An aspartate in a surface loop stands out at this site on a disulfide oxidoreductase from Bacillales: it sits between two glutamates, and three heavy-chain residues of the starting antibody Fv converge on it. All structures and changes in binding described here come from computation, not experiment.

Target (possibly one domain of the protein): MSQSHPVIEVFGADIICASCVNAPSSKDTYEWLQAAISRKYPEQPFTIRYIDIEGVIDNERDQDYANRIQEDEFFYPLVLVNDEVVGEGYVQIKPVFTALESAGFVPTEE

Starting Fv: VH: EVQLVESGGGLVQPGGSLRLSCAASGFTISDYSIHWVRQAPGKGLEWVAYIKASRGKTSYADSVKGRFTISADTSKNTAYLQMNSLRAEDTAVYYCARRSSYPAPGFYYWGQGTLVTVSS VL: DIQMTQSPSSLSASVGDRVTITCRASQSIDYALAWYQQKPGKAPKLLIYSASNLQSGVPSRFSGSRSGTDFTLTISSLQPEDFATYYCQQYHSLPWTFGQGTKVEIK

Folding the sequences together gives this model.
Amino acid sequence: MSQSHPVIEVFGADIICASCVNAPSSKDTYEWLQAAISRKYPEQPFTIRYIDIEGVIDNERDQDYANRIQEDEFFYPLVLVNDEVVGEGYVQIKPVFTALESAGFVPTEE
Amino acid sequence: EVQLVESGGGLVQPGGSLRLSCAASGFTISDYSIHWVRQAPGKGLEWVAYIKASRGKTSYADSVKGRFTISADTSKNTAYLQMNSLRAEDTAVYYCARRSSYPAPGFYYWGQGTLVTVSS
Amino acid sequence: DIQMTQSPSSLSASVGDRVTITCRASQSIDYALAWYQQKPGKAPKLLIYSASNLQSGVPSRFSGSRSGTDFTLTISSLQPEDFATYYCQQYHSLPWTFGQGTKVEIK
């Protein structure tokens, strides 16, 4: 039987903010989140996806978010956990962890 | 440095029209959404409209749809709010505002405001 | 449309007091909430974005938090310059909406 795991999505763009010296890229945010979640919740499976808002998008839901970012409704990187927006622009880890724990993740001892 | 300066406010009779201007400096206006936010005397803040000129996107609050039109002239680095069919409840200080470049999504930059009074 | 309900509508407090202002969203807005300070005759000033992120240049006595659809602005030790009206604003869904404001008066 398959099991449903939390899904984390990072919508981003390759272009670094022109006015932001040393700001992380959207891809950096994706990689940082994957590592941080794995570290805090070892052996608790999750799916994480990166969506390039300027790339080819083949479904209506992802295209809608990408359009809304490009129209300044949201800032990238935009991070969702199980369809909930938990961060945009400078993403903080605490809202992400809170959303994962609401979805059933528990910190594992070590 | 980023600055926003509103102008064009004044006294107008009900049913009349005004055009507000939001002159921008320190950035290229088409690169950012420009918002109008109004505040009736002694009352709270109400979002009115925005334009993202580089994407051809506009959006309006229901209270002003069909009466107000937001536009931009990138050669003058200026946004406009054309207000038609004005009503007494449109009386307010009108601010233009812009989000921060990074990381803040809220309105960091505001103009000084321009007063629109709709009265007989 | 998402309604933002602030409480209290006004309060009086002394310098040094801890002040708490609450804002409730009529539906989920995730963390898409900003807090503004406005002094008479001036434009609003952004204090907090994304519910808890302090805008650069804002004193550390200001903080924000979320519990579900309830959001809180806290001033840990009220200063004389904190006399102002405070607004929350959601930017989750258009039309973007503000709370009705909380006036803070210094005794």
């Amino acid at each position: 039987m398959s099991q449903s795991h939390p899904v984390i999505e990072v919508f981003g763009a390759d272009i670094i903010c022109a006015s932001c010296v040393n700001a992380p890229s959207s891809k950096d945010t994706y990689e940082w989140l994957q590592a941080a979640i794995s570290r805090k919740y070892p052996e608790q499976p999750f799916t994480i996806r990166y969506i390039d808002i300027e790339g080819v998008i083949d479904n209506e839901r992802d295209q809608d978010y990408a359009n809304r970012i490009q129209e300044d409704e949201f800032f990238y990187p935009l991070v969702l956990v199980n369809d909930e927006v938990v961060g945009e622009g400078y993403v903080q880890i605490k809202p992400v962890f809170t959303a994962l724990e609401s979805a059933g993740f528990v910190p594992t001892e070590e | 440095e980023v600055q926003l300066v509103e102008s064009g406010g004044g006294l107008v009779q009900p049913g009349g029209s005004l055009r507000l201007s939001c002159a921008a400096s320190g950035f290229t206006i088409s690169d950012y959404s420009i918002h109008w936010v109004r505040q009736a005397p002694g009352k709270g803040l109400e979002w009115v409209a925005y334009i993202k000129a580089s994407r051809g996107k506009t959006s309006y609050a229901d209270s002003v749809k069909g009466r107000f039109t937001i536009s931009a002239d990138t050669s003058k680095n200026t946004a406009y709010l054309q207000m038609n069919s004005l009503r007494a409840e449109d009386t307010a200080v009108y601010y233009c505002a812009r989000r921060s470049s990074y990381p803040a999504p809220g309105f960091y930059y505001w103009g000084q405001g321009t007063l629109v009074t709709v009265s007989s | 449309d998402i309604q933002m309900t602030q409480s209290p509508s006004s309060l009086s407090a002394s310098v040094g007091d801890r002040v708490t202002i609450t804002c409730r969203a009529s539906q989920s807005i995730d963390y898409a909430l900003a807090w503004y300070q406005q002094k008479p005759g001036k434009a609003p000033k952004l204090l907090i974005y994304s519910a808890s992120n302090l805008q650069s240049g804002v004193p550390s006595r200001f903080s924000g938090s979320r519990s579900g659809t309830d959001f809180t602005l806290t001033i840990s030790s009220l200063q004389p310059e904190d006399f102002a009206t405070y607004y929350c604003q959601q930017y989750h869904s258009l039309p973007w909406t503000f709370g009705q404001g909380t006036k803070v008066e210094i005794k």

Numbering is sequential along each chain. Antibody residues carry VH or VL, and unprefixed residues belong to the target. The aspartate is D72, initially met by VH S33, VH K52 and VH R99. Each design is compared with the parent sequence, the best one so far.

## Design 1: VL D30→S

VL D30→S, in CDR-L1, is superior by the score. The aspartate lies against V85, close to the like charge of E84. Serine packs against E84 and hydrogen-bonds to the V85 backbone, so the new bond, relief of repulsion or both may explain the gain. The mutation is kept.

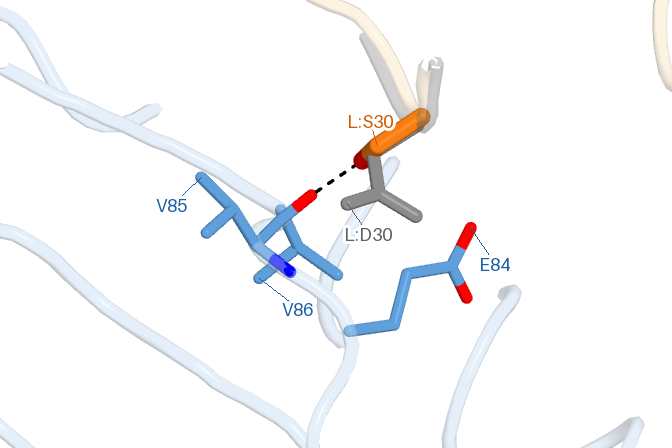
VL D30→S beside E84, V85 and V86, with the old side chain gray, the new one orange and target residues blue. The close-ups each come from a single predicted structure, whose polar contacts are dashed; the text counts only contacts that most of the models share.

## Design 2: VL Y91→R

With VL Y91→R in CDR-L3, the design is superior by the score and becomes the parent sequence. The tyrosine only grazes E88, and the arginine finds no stable partner. Positive charge may suit this acidic surface, or the benefit may be indirect, since VH R99 trades its bond to the D72 backbone for a salt bridge with D72.

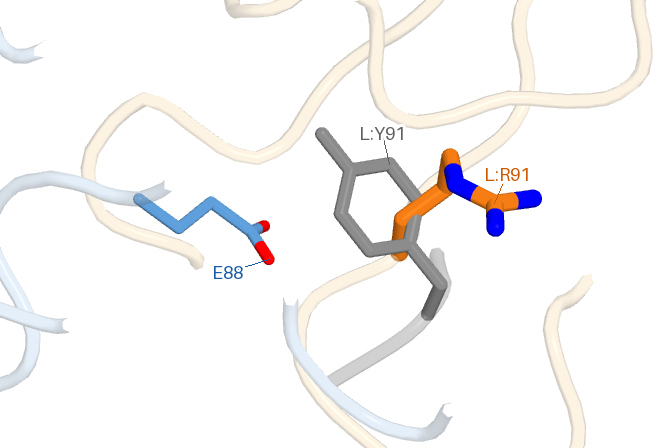
VL Y91→R near E88.

## Design 3: VH S101→I

VH S101→I, in CDR-H3, scores as inferior and is dropped. Serine brushes F75, and isoleucine makes only glancing contact with S19 and F75. The added hydrophobic bulk gains little packing, but the contacts leave the decline unexplained.

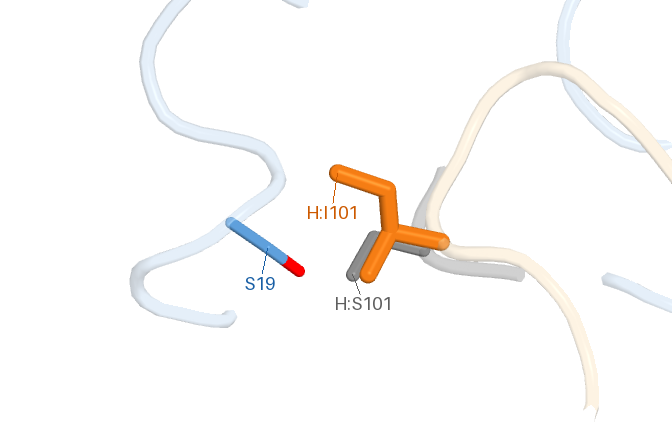
VH S101→I near S19.

## Design 4: VH Y32→V, K52→S and S100→D

Together, VH Y32→V, VH K52→S and VH S100→D are far inferior by the score. In CDR-H2, the lysine forms a salt bridge with D72, bonds to the Q70 backbone and packs along E71 and D72, whereas serine scarcely reaches D72. The other two positions are marginal contacts before and after. The pose shifts, and VH S33 loses part of its hold on D72. Disruption around that aspartate is a plausible cause, though no single mutation can be blamed.

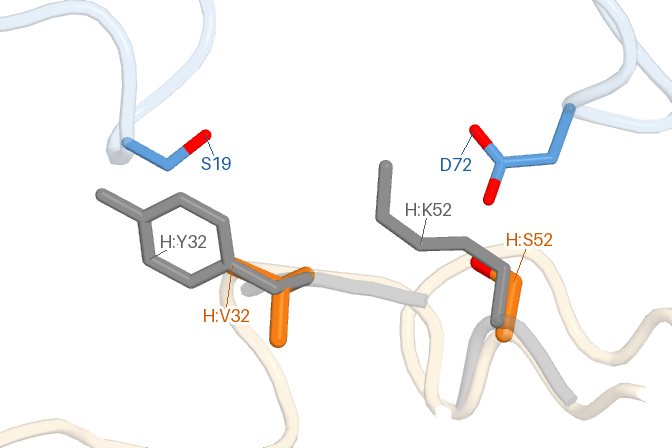
VH K52→S and VH Y32→V near S19 and D72, with the old binder overlaid on the new pose.

## Design 5: VH P105→D

The score puts VH P105→D far below the parent sequence. This CDR-H3 proline rests on F75 and E88, and with aspartate the complex cannot be modelled reliably. Replacing a rigid, nonpolar ring with an acid beside a glutamate probably harms both loop shape and charge balance.

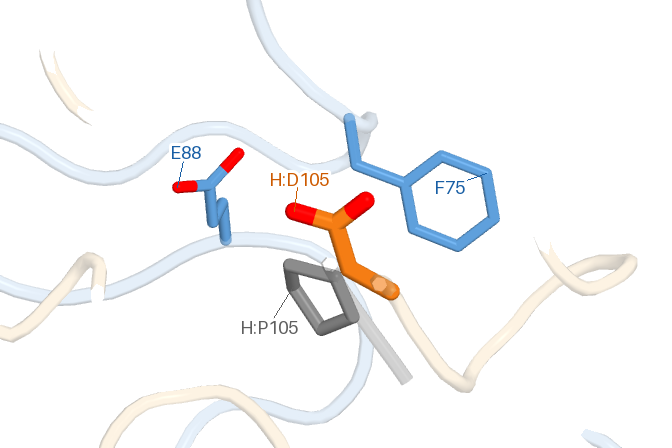
VH P105→D beside F75 and E88.

## Design 6: VH P103→L

VH P103→L, also in CDR-H3, proves far inferior by the score. Proline packs against Y90, while leucine leans on A23 and makes a backbone-to-backbone hydrogen bond with Y90. These reasonable contacts do not explain the drop, which may reflect the loss of proline's restraint on the loop.

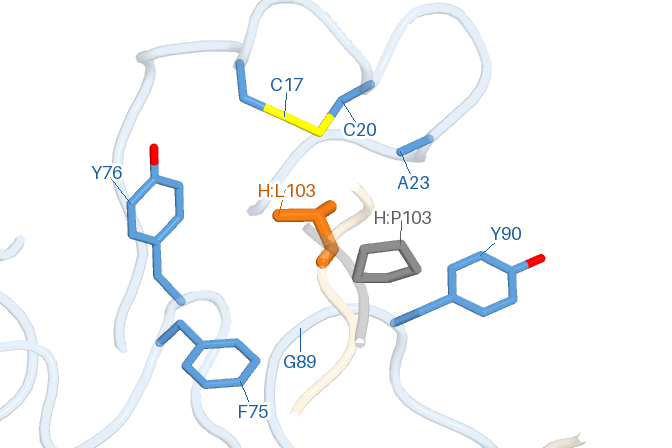
VH P103→L among C17, C20, A23, F75 and Y90.

## Design 7: VH R99→E

Reversing a CDR-H3 charge with VH R99→E gives an inferior score. Both side chains lie against F75, but arginine pairs with D72, whereas glutamate brings a like charge close to it. Exchanging attraction for repulsion is the likely cost.

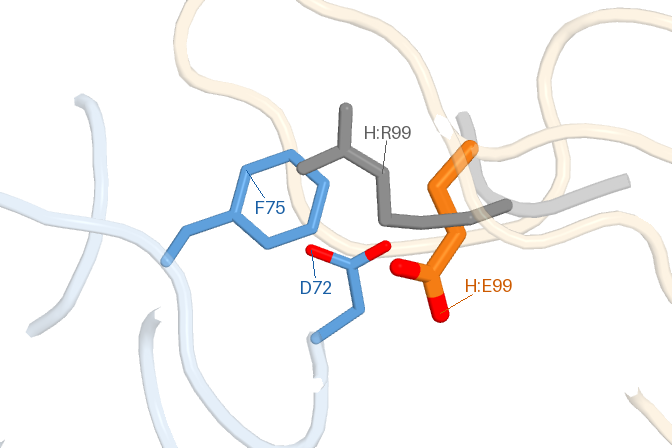
VH R99→E beside D72 and F75.

## Design 8: VH S33→A, K57→H and R99→G

The combination of VH S33→A, VH K57→H and VH R99→G is far inferior by the score. In the parent sequence, the CDR-H1 serine hydrogen-bonds to D72 through both side chain and backbone, the CDR-H2 lysine lies along E71, and the arginine engages D72 and F75. The variant yields no trustworthy pose. Removing a hydroxyl and two positive charges probably leaves the acidic loop short of partners, but the effects cannot be separated.

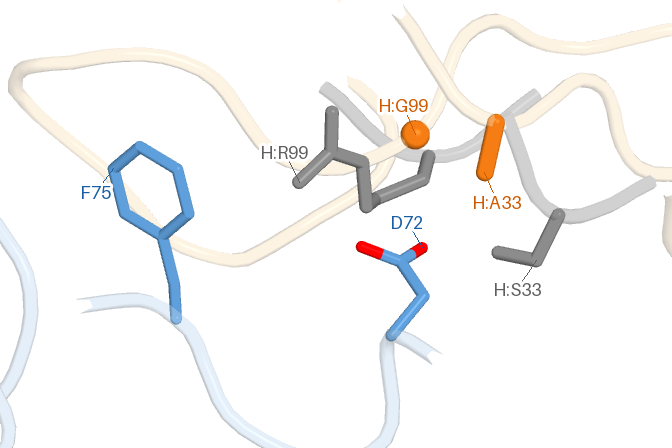
VH S33→A and VH R99→G beside D72 and F75.

## Design 9: VH Y50→D

By the score, VH Y50→D in CDR-H2 is far inferior. Tyrosine hydrogen-bonds to the E71 backbone, while aspartate makes no lasting contact, and the VH K52 salt bridge to D72 also disappears. A short acid seems unable to span the gap and is poorly matched to this loop's charge.

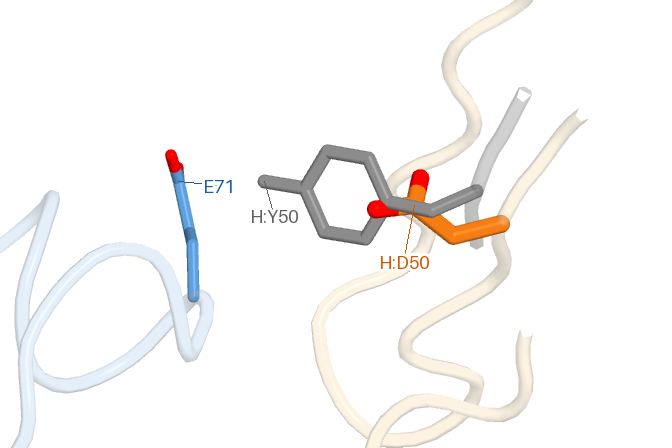
VH Y50→D near E71.

## Design 10: VL A32→V

VL A32→V, in CDR-L1, comes out superior by the score and is carried forward. Alanine has no consistent contact, whereas valine packs against F74 and V85, apparently filling a small hydrophobic space. VH P103 also gains contacts with F75 and the Y90 backbone. The improvement comes even though VH K52 lets go of D72 and VH P105 leaves F75.

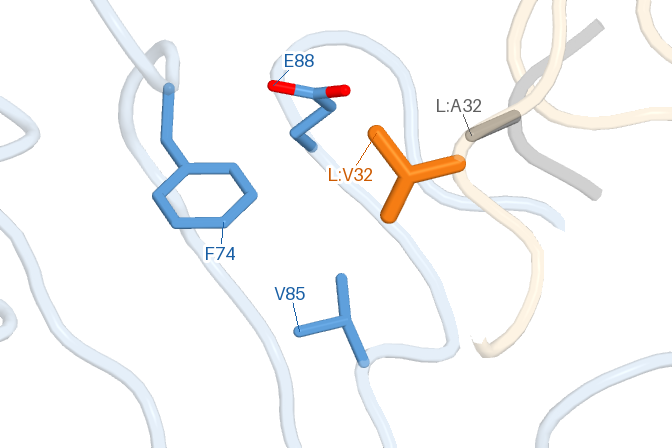
VL A32→V beside F74, V85 and E88.

## Design 11: VH Y102→H

VH Y102→H scores about level with the parent sequence, which stays in place. This CDR-H3 position exchanges tyrosine packing on C20 for histidine packing on Y90, seemingly an even trade.

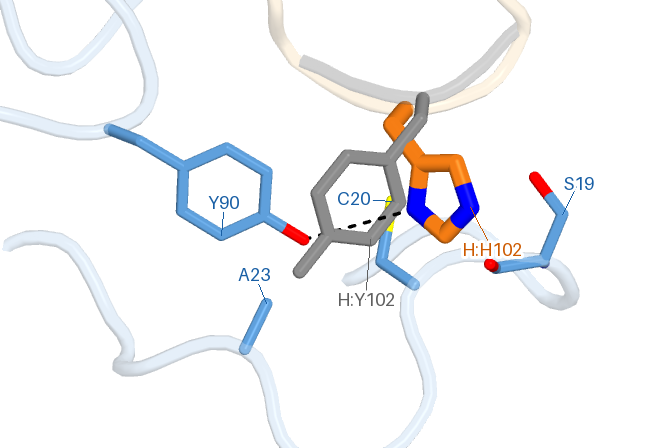
VH Y102→H among S19, C20, A23 and Y90.

## Design 12: VH P105→D

On the updated parent sequence, VH P105→D is far inferior by the score. This time there is a pose to examine: aspartate lies against E88 as proline does, placing two negative charges together, and VH P103 loses contact with C20 and F75. This supports the idea of repulsion combined with a disturbed CDR-H3.

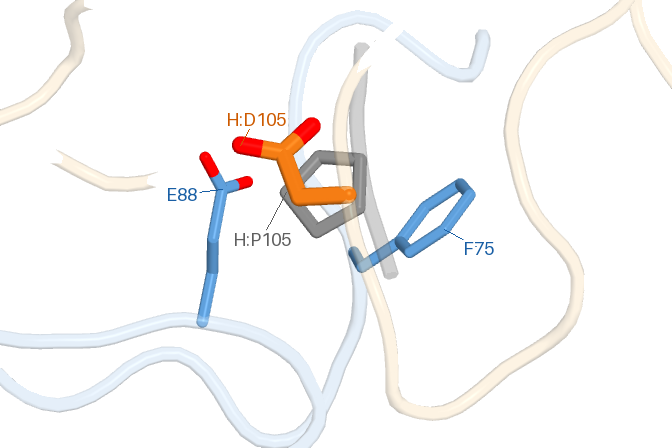
VH P105→D next to F75 and E88.

## Design 13: VH Y102→D, VL S30→D and VL W96→N

VH Y102→D, VL S30→D and VL W96→N are jointly superior by the score, and all three enter the parent sequence. VH 102 goes from packing on C20 to skimming S19, C20 and Y90, and VL 96 in CDR-L3 gives up its contact with E73. The restored VL D30 again sits near the charge of E84, but now has the V85 backbone bond that serine made. Elsewhere, VH K57 gains a salt bridge to E73, and VH K52 packs on D72 again. These gains may offset the lost aromatic contacts, but none of the mutations can be credited individually.

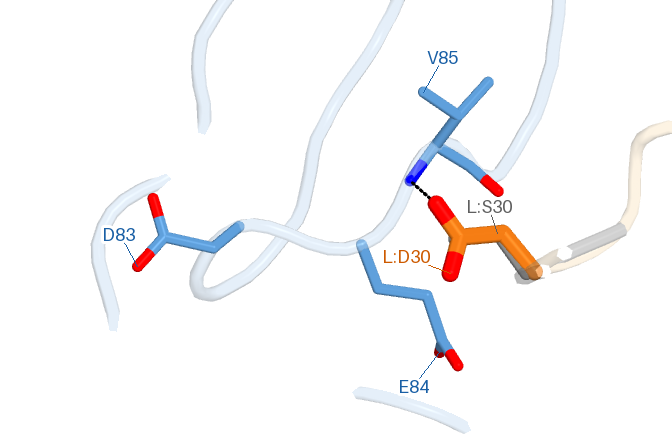
VL S30→D beside D83, E84 and V85.

## Design 14: VL D30→F

VL D30→F is inferior by the score. Phenylalanine still packs against E84 and V85 and removes the like charge, but the hydrogen bond to the V85 backbone is gone. That bond appears to matter more than avoiding the repulsion.

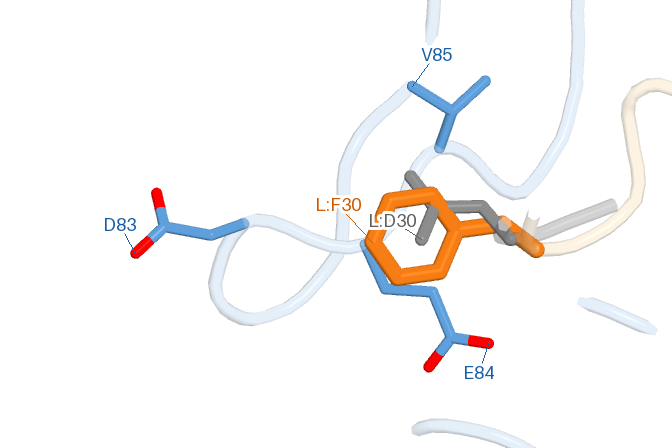
VL D30→F beside D83, E84 and V85.

## Design 15: VL D30→L

For VL D30→L, the score is far inferior. Leucine also lacks the V85 bond, and it moves from E84 and V85 to V86 and G87. The pose shifts, and VH K57 loses its salt bridges to E71 and E73. The variants at VL 30 together suggest that a small polar residue bonded to this strand helps position the Fv.

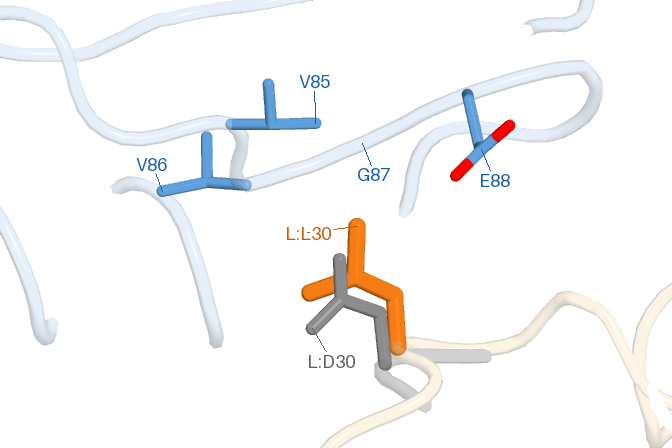
VL D30→L along V85, V86, G87 and E88, with the old binder overlaid on the new pose.

## What the target wants

Design 13 is the best overall, far superior to the start by the score and with a confidently predicted interface. It carries VH Y102→D, VL A32→V, VL Y91→R and VL W96→N, with VL 30 back at aspartate.

Final Fv: VH: EVQLVESGGGLVQPGGSLRLSCAASGFTISDYSIHWVRQAPGKGLEWVAYIKASRGKTSYADSVKGRFTISADTSKNTAYLQMNSLRAEDTAVYYCARRSSDPAPGFYYWGQGTLVTVSS VL: DIQMTQSPSSLSASVGDRVTITCRASQSIDYVLAWYQQKPGKAPKLLIYSASNLQSGVPSRFSGSRSGTDFTLTISSLQPEDFATYYCQQRHSLPNTFGQGTKVEIK

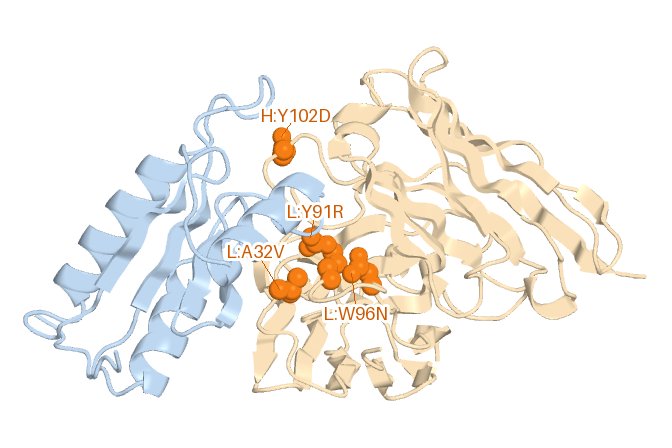
The final complex, with the target pale blue, the Fv pale orange and side chains that differ from the start as orange spheres.

The predictions favor positive charges and hydrogen-bond donors around the acidic E71–E73 loop. VH S33 and VH R99 hold D72, VH Y50 reaches the E71 backbone, and VH K52 and VH K57 line the loop. In the final model, VL R91 also bonds to the E73 backbone and forms a salt bridge with E88.

Compact nonpolar residues are favored beside that loop: valine at VL 32 against F74 and V85, proline at VH 103 among C20, A23, F75 and Y90, and proline at VH 105 against E88. VL 30 does best with a small polar side chain that bonds to the V85 backbone, while VH 102 appears tolerant.

The models argue against acids at VH 50, 99 and 105, large hydrophobic residues at VL 30, isoleucine at VH 101, leucine at VH 103, and stripping several partners from the acidic loop at once.